# Side-chain swaps in a nanobody against DnaA

Our target is the chromosomal replication initiator protein DnaA from Anaerotignum sp.

Target sequence: MTASKRSNNIAYPRQIAMYLSRQMLDLSLPKLGEHFGGRDHTTIIHGINKIQENLKTDKNLQNVIFELENRIKGE

Starting nanobody, numbered sequentially along the chain: QVQLVESGGGLVQPRGSLRLSCAASGFTYKPLLMSWYRQAPGKEREMVSTIFILLGSTNYSDSVKGRFTISRDNAKNTVYLHMNSLKPEDTAVYYCNAVSLRISPWGQGTQVTVSS

Predicted starting complex, target first:
């Protein structure tokens, strides 16, 4: 079952938010920890790394990130 | 002018409910994150809830999970905090924060007081 196809759900939405916040907004790890209810940097780093690894091979994730980056930039 | 305007605070009895609103205006770039924080007297500001605006994913502090719900209305550039089952411990000034490409402004805060 592909939830993203059936309900427009996007895989890893919390991790995508961490990733984009770090990459595009240059938020520090402490600031990211504040926004995501987690307190330690390990959870944030793991979430970001998961997105970075999956971006190497997951075409759908690549397209999602590209679209979100454009919407954040106002395109 | 970039503005975040909070509203909906007030005095409420225990186990009562309130809805806070945070209306955003003037942003050149749409915020990525919008959050509610709170600060009780003598305590540090703490995160309550965050929403990733474009995807709608949410995060909550452990102290409010199951009782509070953050939601968005992108057409109105407004974020809500639906607070249920309120406790005296929820008494605080609640602040809205938004993070975008250039700025991370804060609202002025709205007081929530839960009577004992």
């Amino acid at each position: 079952m592909t939830a993203s196809k059936r309900s427009n759900n996007i895989a890893y939405p919390r991790q995508i938010a961490m990733y984009l916040s770090r990459q595009m907004l240059d938020l520090s790890l402490p600031k990211l920890g504040e926004h995501f209810g987690g307190r330690d940097h390990t959870t944030i780093i793991h979430g970001i790394n998961k997105i970075q690894e999956n971006l190497k091979t997951d075409k759908n994730l690549q397209n999602v990130i590209f679209e979100l980056e454009n919407r954040i930039k106002g395109e | 002018q970039v503005q975040l305007v909070e509203s909906g605070g007030g005095l409420v009895q225990p186990r009562g409910s309130l809805r806070l609103s945070c209306a955003a205006s003037g942003f050149t770039y749409k915020p990525l994150l919008m959050s509610w924080y709170r600060q009780a007297p003598g305590k540090e500001r703490e995160m309550v809830s965050t929403i990733f605006i474009l995807l709608g994913s949410t995060n909550y502090s452990d102290s409010v999970k199951g009782r509070f719900t953050i939601s968005r209305d992108n057409a109105k550039n407004t974020v809500y905090l639906h607070m249920n089952s309120l406790k005296p411990e929820d008494t605080a000034v609640y602040y809205c924060n938004a993070v975008s490409l250039r700025i991370s402004p804060w609202g002025q805060g709205t007081q929530v007081t839960v009577s004992s």

The structures and effects we discuss are computed predictions, plausible but unverified by experiment.

## 1. Thr50→Leu + Leu101→Pro

We begin with two binder loops. Thr50, in CDR2, hydrogen-bonds to the backbone of target His35, while Leu101, in CDR3, rests against target Met24, Ile72 and Lys73. We swap in leucine and proline, and predicted binding diminishes.

The variant has no reliable placement on the target. Leucine lacks threonine's hydroxyl and proline constrains the backbone, so either could be responsible. The starting design remains our incumbent, the best so far.

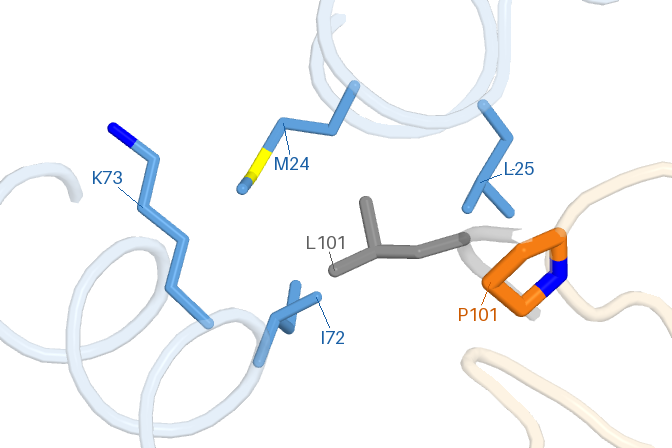
Leu101→Pro near target Met24, Ile72 and Lys73, with the old side chain gray, the new one orange and target residues blue. The close-ups each come from a single predicted structure, whose polar contacts are dashed; the text follows the consensus of the predictions, so the two can differ.

## 2. Tyr29→Val + Asn97→Asp

Binder Tyr29, in CDR1, lies against target Lys73, and Asn97, in CDR3, only grazes target His35. Changing them to valine and aspartate probably leaves the modelled binder holding less tightly.

Again, no convincing pose emerges. Valine may be too short to reach the lysine, or the new charge may be poorly accommodated.

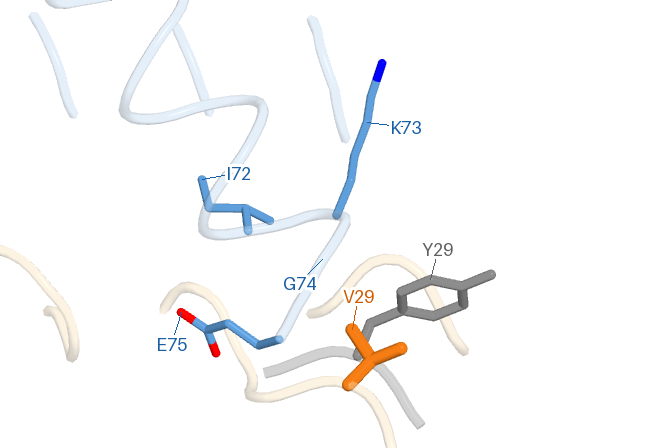
Tyr29→Val beside target Ile72 and Lys73.

## 3. Leu33→His + Leu101→Tyr

Now take binder Leu33, the CDR1 neighbor of target His35, and Leu101, next to target Met24, Ile72 and Lys73. Following swaps to histidine and tyrosine, predicted binding is reduced.

The model cannot place this variant with confidence. Perhaps rigid, partly polar rings fit badly where flexible leucines sat.

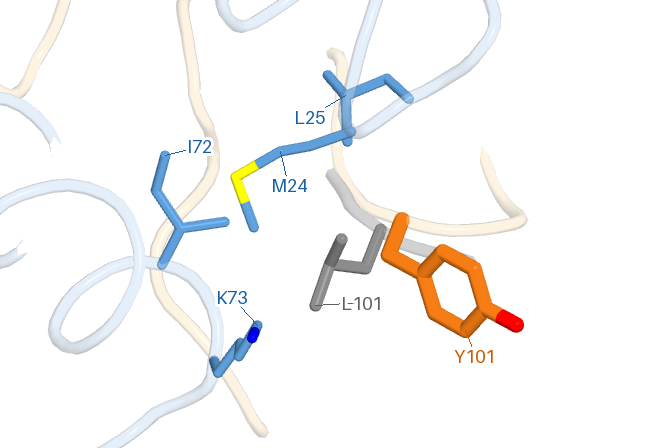
Leu101→Tyr laid onto the incumbent's pose, near target Met24, Ile72 and Lys73.

## 4. Leu33→Val + Thr50→Asn

Both binder residues touch target His35, and Thr50 also hydrogen-bonds to its backbone. With valine at 33 and asparagine at 50, computed binding diminishes.

We have no dependable pose to inspect. Valine is shorter than leucine and asparagine positions its polar atoms differently from threonine, so either might disturb the fit around the histidine.

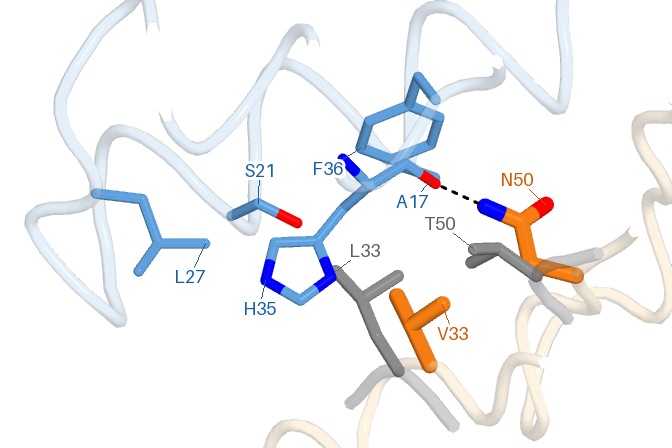
Leu33→Val + Thr50→Asn near target His35 and Phe36.

## 5. Leu55→Arg + Ser57→Tyr

In CDR2, binder Leu55 nestles among target Pro13, Ile16 and Leu68, and Ser57 also meets Pro13. Arginine and tyrosine here are expected to loosen the binder's grip.

The pose becomes uncertain. A charge in that oily patch is a plausible cause, as is crowding by the tyrosine.

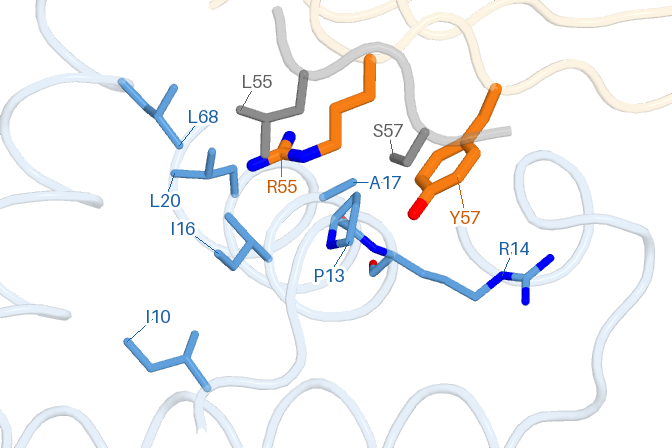
Leu55→Arg + Ser57→Tyr near target Pro13, Ile16 and Leu68.

## 6. Tyr29→Leu + Val99→Glu

Binder Tyr29 leans on target Lys73, while Val99, in CDR3, touches target Leu25 and Leu27. Following swaps to leucine and glutamate, predicted binding is greatly enhanced, and we have a new incumbent.

Leu29 keeps the lysine contact. Glu99 lies along target Leu27 and His35 and hydrogen-bonds to the histidine, suggesting a site that suits a carbon stem with a polar tip. An unfavorable approach between binder Arg45 and target Lys31, both positive, also disappears. This pair alone cannot tell us which swap deserves credit.

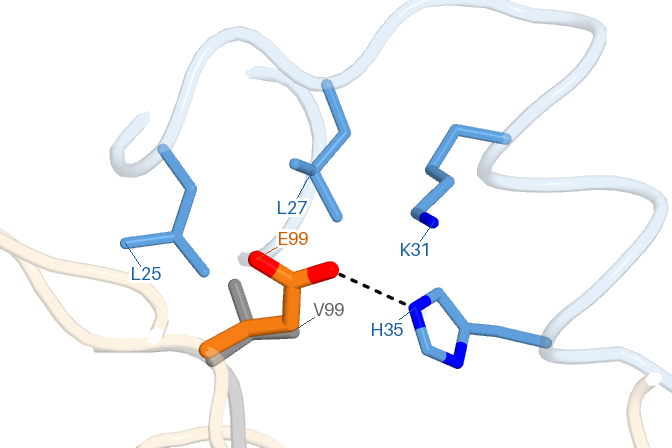
Val99→Glu among target Leu25, Leu27, Lys31 and His35.

## 7. Leu29→Tyr

Here binder Leu29, against target Lys73, returns to tyrosine. Predicted binding improves, and this variant becomes the incumbent.

The ring meets the same lysine, perhaps offering its long side chain a broader surface. Elsewhere, binder Phe52 gains target Ile16, and binder Leu101 loses target Ile72. Notice that we now differ from the start only by Val99→Glu, so the earlier gain belongs to the glutamate.

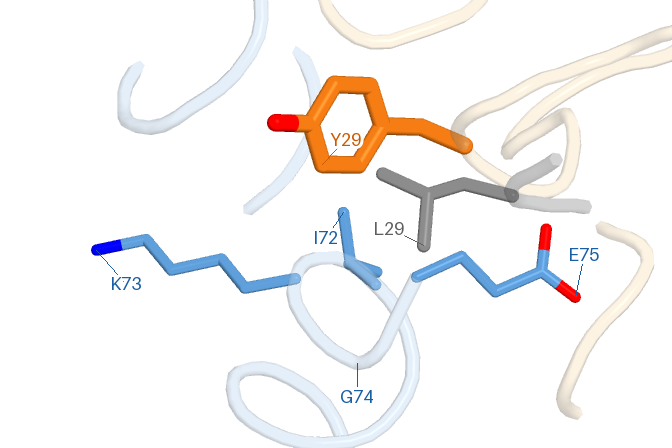
Leu29→Tyr beside target Ile72 and Lys73.

## 8. Phe27→Trp + Asn59→Tyr

Binder Phe27, in CDR1, has no consistent target contact. Asn59, in CDR2, hydrogen-bonds to target Arg14 and the His35 backbone, and touches target Phe36. Enlarging them to tryptophan and tyrosine probably leaves the modelled complex far weaker.

No trustworthy pose remains. Tyrosine may be unable to reproduce asparagine's compact hydrogen bonding, though tryptophan could also distort CDR1.

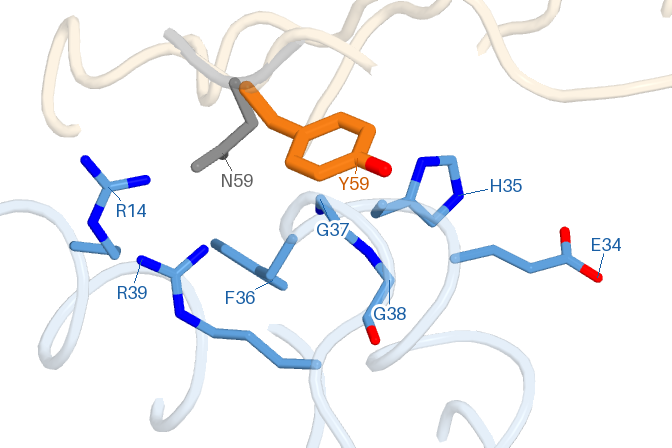
Asn59→Tyr laid onto the incumbent's pose, near target Arg14, His35 and Phe36.

## 9. Leu33→Asn + Leu101→Val

In the incumbent, binder Leu33 contacts target His35, and Leu101 contacts target Leu25. Following swaps to asparagine and valine, predicted binding drops sharply.

The variant finds no settled position. Both swaps remove nonpolar surface, which may be the trouble.

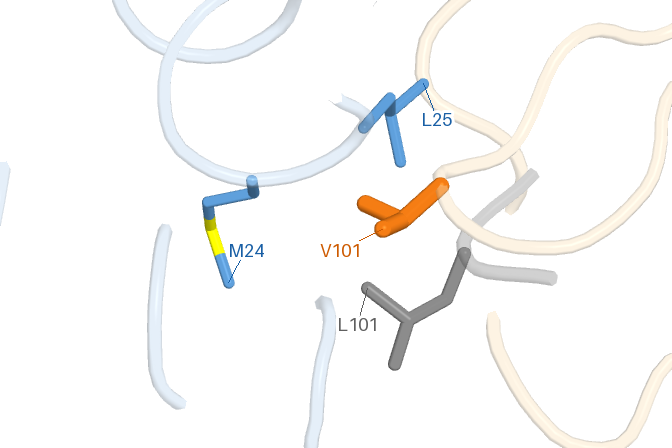
Leu101→Val laid onto the incumbent's pose, beside target Met24 and Leu25.

## 10. Leu32→Tyr + Ser35→Thr

Staying in CDR1, binder Leu32 sits among target Leu20, Ser21, Leu25 and Ile72, and binder Ser35 hydrogen-bonds to target His35. With tyrosine and threonine, computed binding is greatly diminished.

The pose is again unreliable. Tyrosine may overfill that largely hydrophobic hollow, or threonine's extra methyl may crowd the histidine.

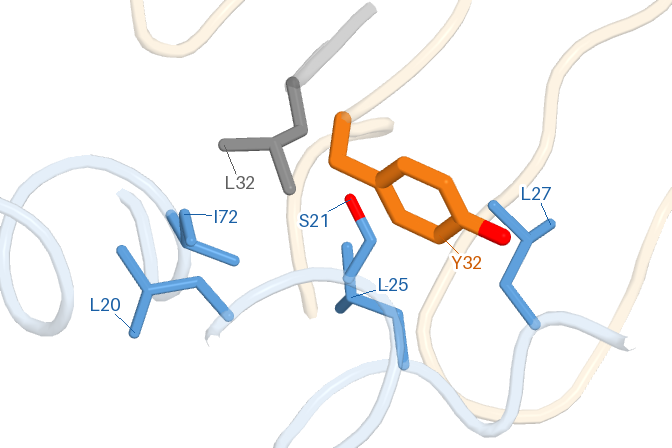
Leu32→Tyr among target Leu20, Ser21, Leu25 and Ile72.

## 11. Leu33→Asn

What happens if we change only binder Leu33, beside target His35, to asparagine? The binder is expected to hold far less tightly.

This swap is enough to lose a confident pose, without any change at 101. Since asparagine is roughly leucine's size, I would infer that nonpolar character matters here.

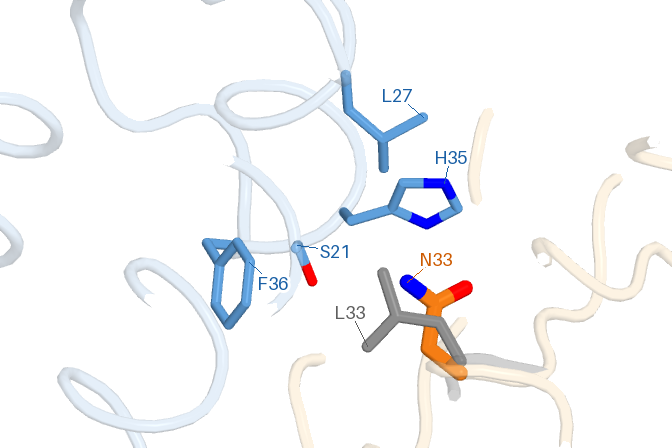
Leu33→Asn laid onto the incumbent's pose, near target Leu27, His35 and Phe36.

## 12. Tyr29→His + Glu99→Met

Binder Tyr29 rests on target Lys73. In the incumbent, Glu99 touches target Leu27, hydrogen-bonds to target His35 and forms a salt bridge with target Lys31. Following swaps to histidine and methionine, predicted binding falls steeply.

His29 keeps the lysine contact and adds hydrogen bonds to the backbone of target Ile72 and Lys73. Met99 still touches Leu27 and His35 but loses glutamate's polar interactions, which the new bonds apparently cannot offset. Binder Leu32 also loses target Leu20 and Ser21.

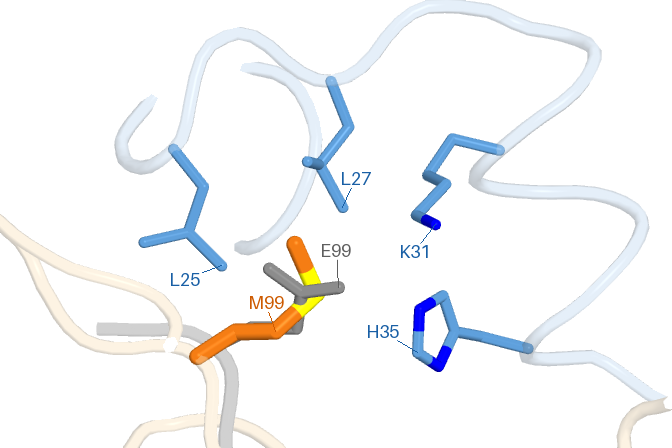
Glu99→Met among target Leu27, Lys31 and His35.

## 13. Tyr29→Pro + Leu33→Tyr

We return to binder Tyr29, on target Lys73, and Leu33, on target His35. Put in proline and tyrosine, and predicted binding is much diminished.

The nanobody now sits differently, with Pro29 against target Glu75 and Tyr33 against target Pro13. A stiffened loop or an oversized ring could have disfavored the original arrangement.

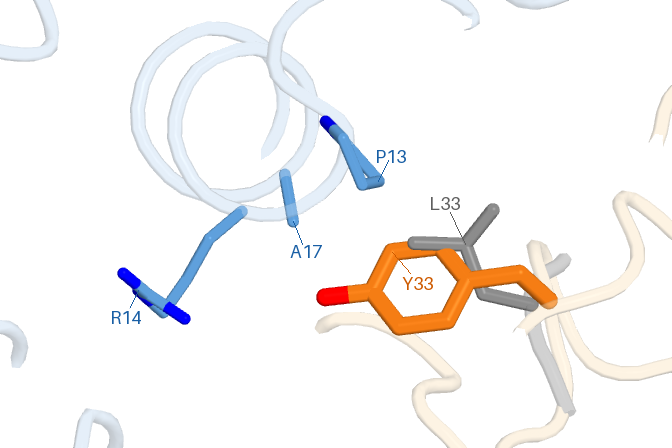
Leu33→Tyr near target Pro13, Arg14 and Ala17, with the incumbent laid onto the variant's pose.

## 14. Glu99→Met

Now methionine alone replaces binder Glu99, the partner of target Leu27, Lys31 and His35. This probably leaves the modelled binder holding far less tightly.

Methionine preserves contact with Leu27 and His35, but the salt bridge and hydrogen bond are gone, and neighboring contacts shift. With both valine and methionine faring worse than glutamate, the charged tip looks more important than length or nonpolar surface.

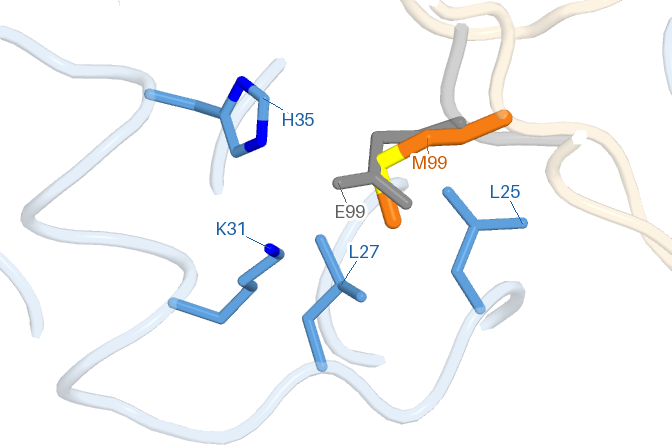
Glu99→Met near target Leu25, Leu27, Lys31 and His35.

## 15. Ser100→Leu

One step along CDR3, binder Ser100 just brushes target Leu25. Following a swap to leucine, predicted binding is essentially unaltered, and we keep the incumbent.

Leucine hardly reaches Leu25 either, although binder Phe52 picks up target Pro13. Presumably a hydrophobic side chain earns little when it has almost nothing to cover.

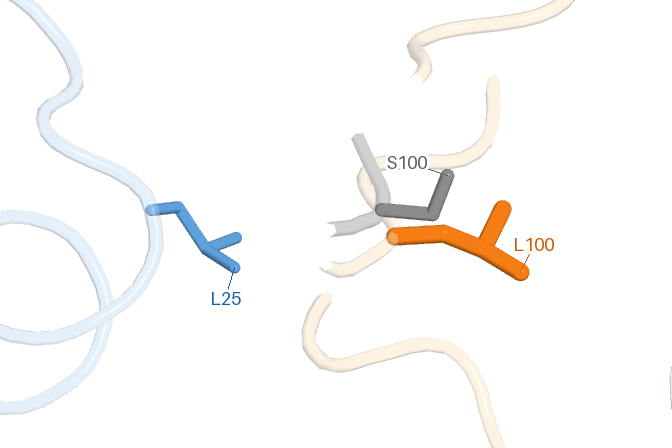
Ser100→Leu beside target Leu25.

## 16. Leu54→Tyr

Binder Leu54, in CDR2, sits against Leu68 and Ile72 on a target helix. We make it tyrosine, and computed binding is greatly diminished.

Yet tyrosine keeps those neighbors, reaches target Arg71 and Glu75, and hydrogen-bonds to both, using its own backbone for Arg71. Meanwhile, binder Leu32 loses target Ser21, and binder Met47 loses target His35. The ring may shift the wider fit, but the contacts do not clearly explain so large a loss.

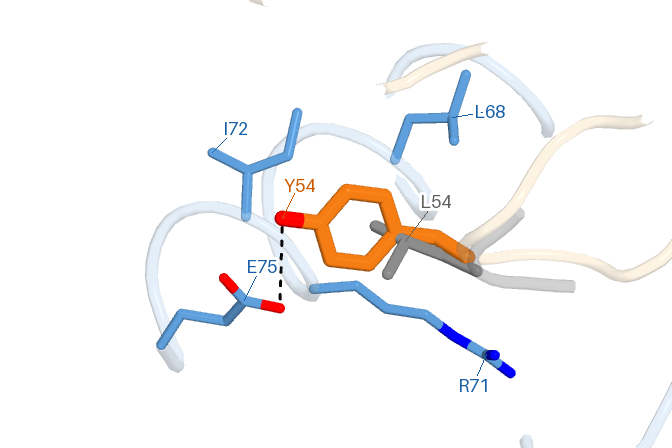
Leu54→Tyr near target Leu68, Arg71, Ile72 and Glu75, with the incumbent laid onto the variant's pose.

## 17. Phe27→Tyr + Thr58→Leu

Binder Phe27 has no steady partner on the target, and Thr58, in CDR2, only skims target Arg14. Tyrosine and leucine here are expected to leave binding far weaker.

Neither new residue gains a contact, so the cause is unclear. It may be indirect: binder Arg45 again approaches the like charge of target Lys31, and binder Phe52 loses target Ile16.

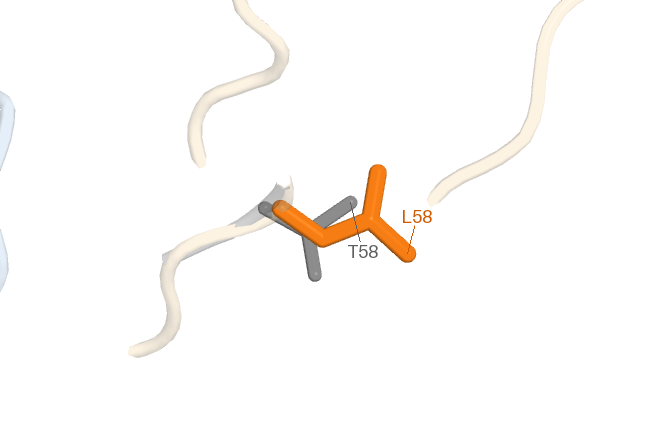
Thr58→Leu, with no target residue close enough to be drawn.

## 18. Leu32→Ile + Ser57→Val

Binder Leu32 occupies the hollow formed by target Leu20, Ser21, Leu25 and Ile72, while Ser57 now scarcely meets target Pro13 and Arg14. Following swaps to isoleucine and valine, predicted binding is enhanced, and both go forward into a new incumbent.

Ile32 keeps only Leu25 and Ile72, but Val57 settles against target Pro13, Arg14 and Ala17. Binder Leu33 also gains target Leu25, and framework Tyr37 hydrogen-bonds to target Lys31. Valine plausibly fills space that serine left open, though we cannot separate the two swaps.

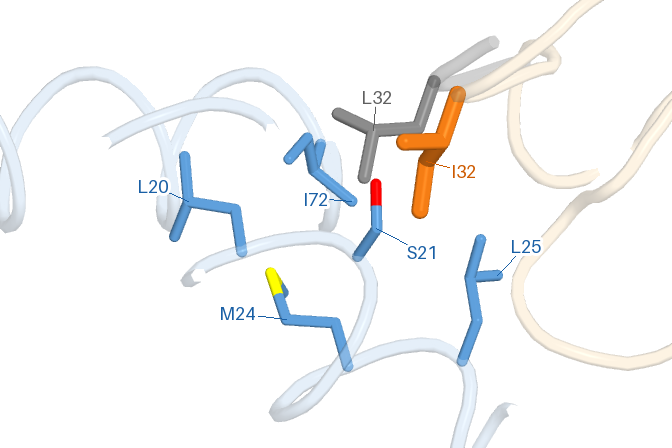
Leu32→Ile among target Leu20, Ser21, Leu25 and Ile72.

## 19. Leu33→His + Leu54→Phe

Binder Leu33 now spans target Leu25 and His35, and Leu54 meets target Leu68, Arg71 and Ile72. With histidine and phenylalanine, predicted binding diminishes.

His33 hydrogen-bonds to target Ser21 and touches target His35 and Phe36, but gives up Leu25. Phe54 keeps Arg71 and Ile72 but loses Leu68. Each sacrifices a hydrophobic contact, so either may contribute, and the incumbent stands.

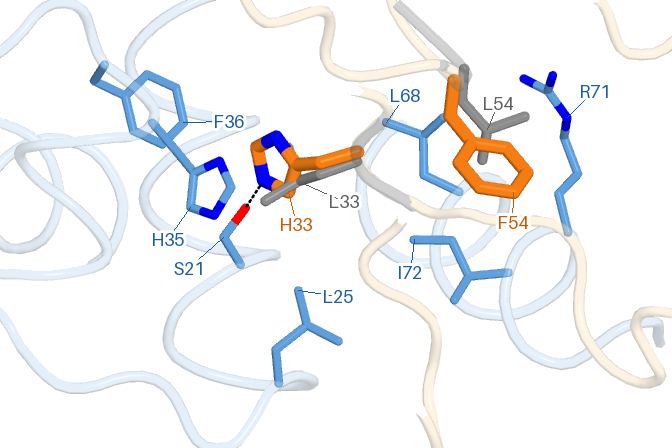
Leu33→His + Leu54→Phe near target Ser21, Leu25, His35, Leu68 and Ile72.

## What this target asks of a binder

Our best design is variant 18, carrying Leu32→Ile + Ser57→Val + Val99→Glu. It has a confidently modelled interface and is predicted to bind far better than the start.

Final sequence: QVQLVESGGGLVQPRGSLRLSCAASGFTYKPILMSWYRQAPGKEREMVSTIFILLGVTNYSDSVKGRFTISRDNAKNTVYLHMNSLKPEDTAVYYCNAESLRISPWGQGTQVTVSS

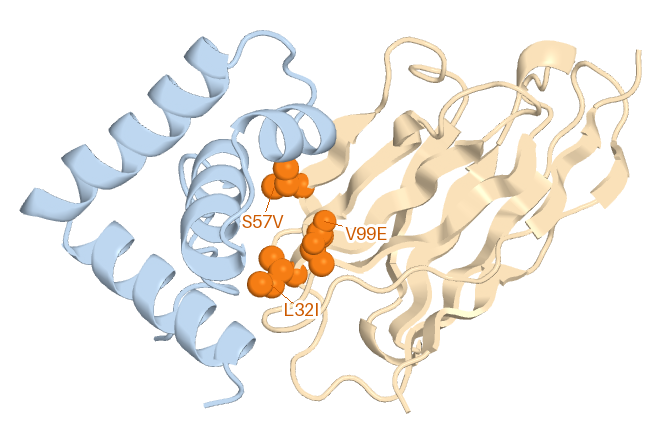
The final complex, with the target pale blue, the binder pale orange and side chains that differ from the start shown as orange spheres.

So what do the predictions favor? First, aliphatic side chains on the target's hydrophobic surfaces. Binder Ile32, Leu33 and Leu101 cover the stretch around target Met24, Leu25 and Ile72, while Leu54, Leu55 and Val57 reach from target Leu68 to Pro13 and Ala17. Binder Phe52 adds a ring against target Ala17 and Leu20, and tyrosine is preferred to leucine at 29, beside target Lys73.

Second, they favor polar partners around target Lys31, Glu34 and His35. Binder Ser35, Thr50 and Asn59 hydrogen-bond to the histidine, and Tyr37 to the lysine and glutamate. Glutamate at binder position 99 is the clearest single gain. Its bonds to Lys31 and His35 vary between models, however, and in the final one its only steady contact is target Leu25.

Finally, the predictions argue against asparagine at binder position 33, methionine at 99 and tyrosine at 54, each costly on its own. Bulky rings at 32, 33, 57, 59 and 101, and a charge at 55, are suspect too, though seen only in paired swaps. And extra hydrogen bonds do not guarantee stronger predicted binding when the surrounding fit suffers.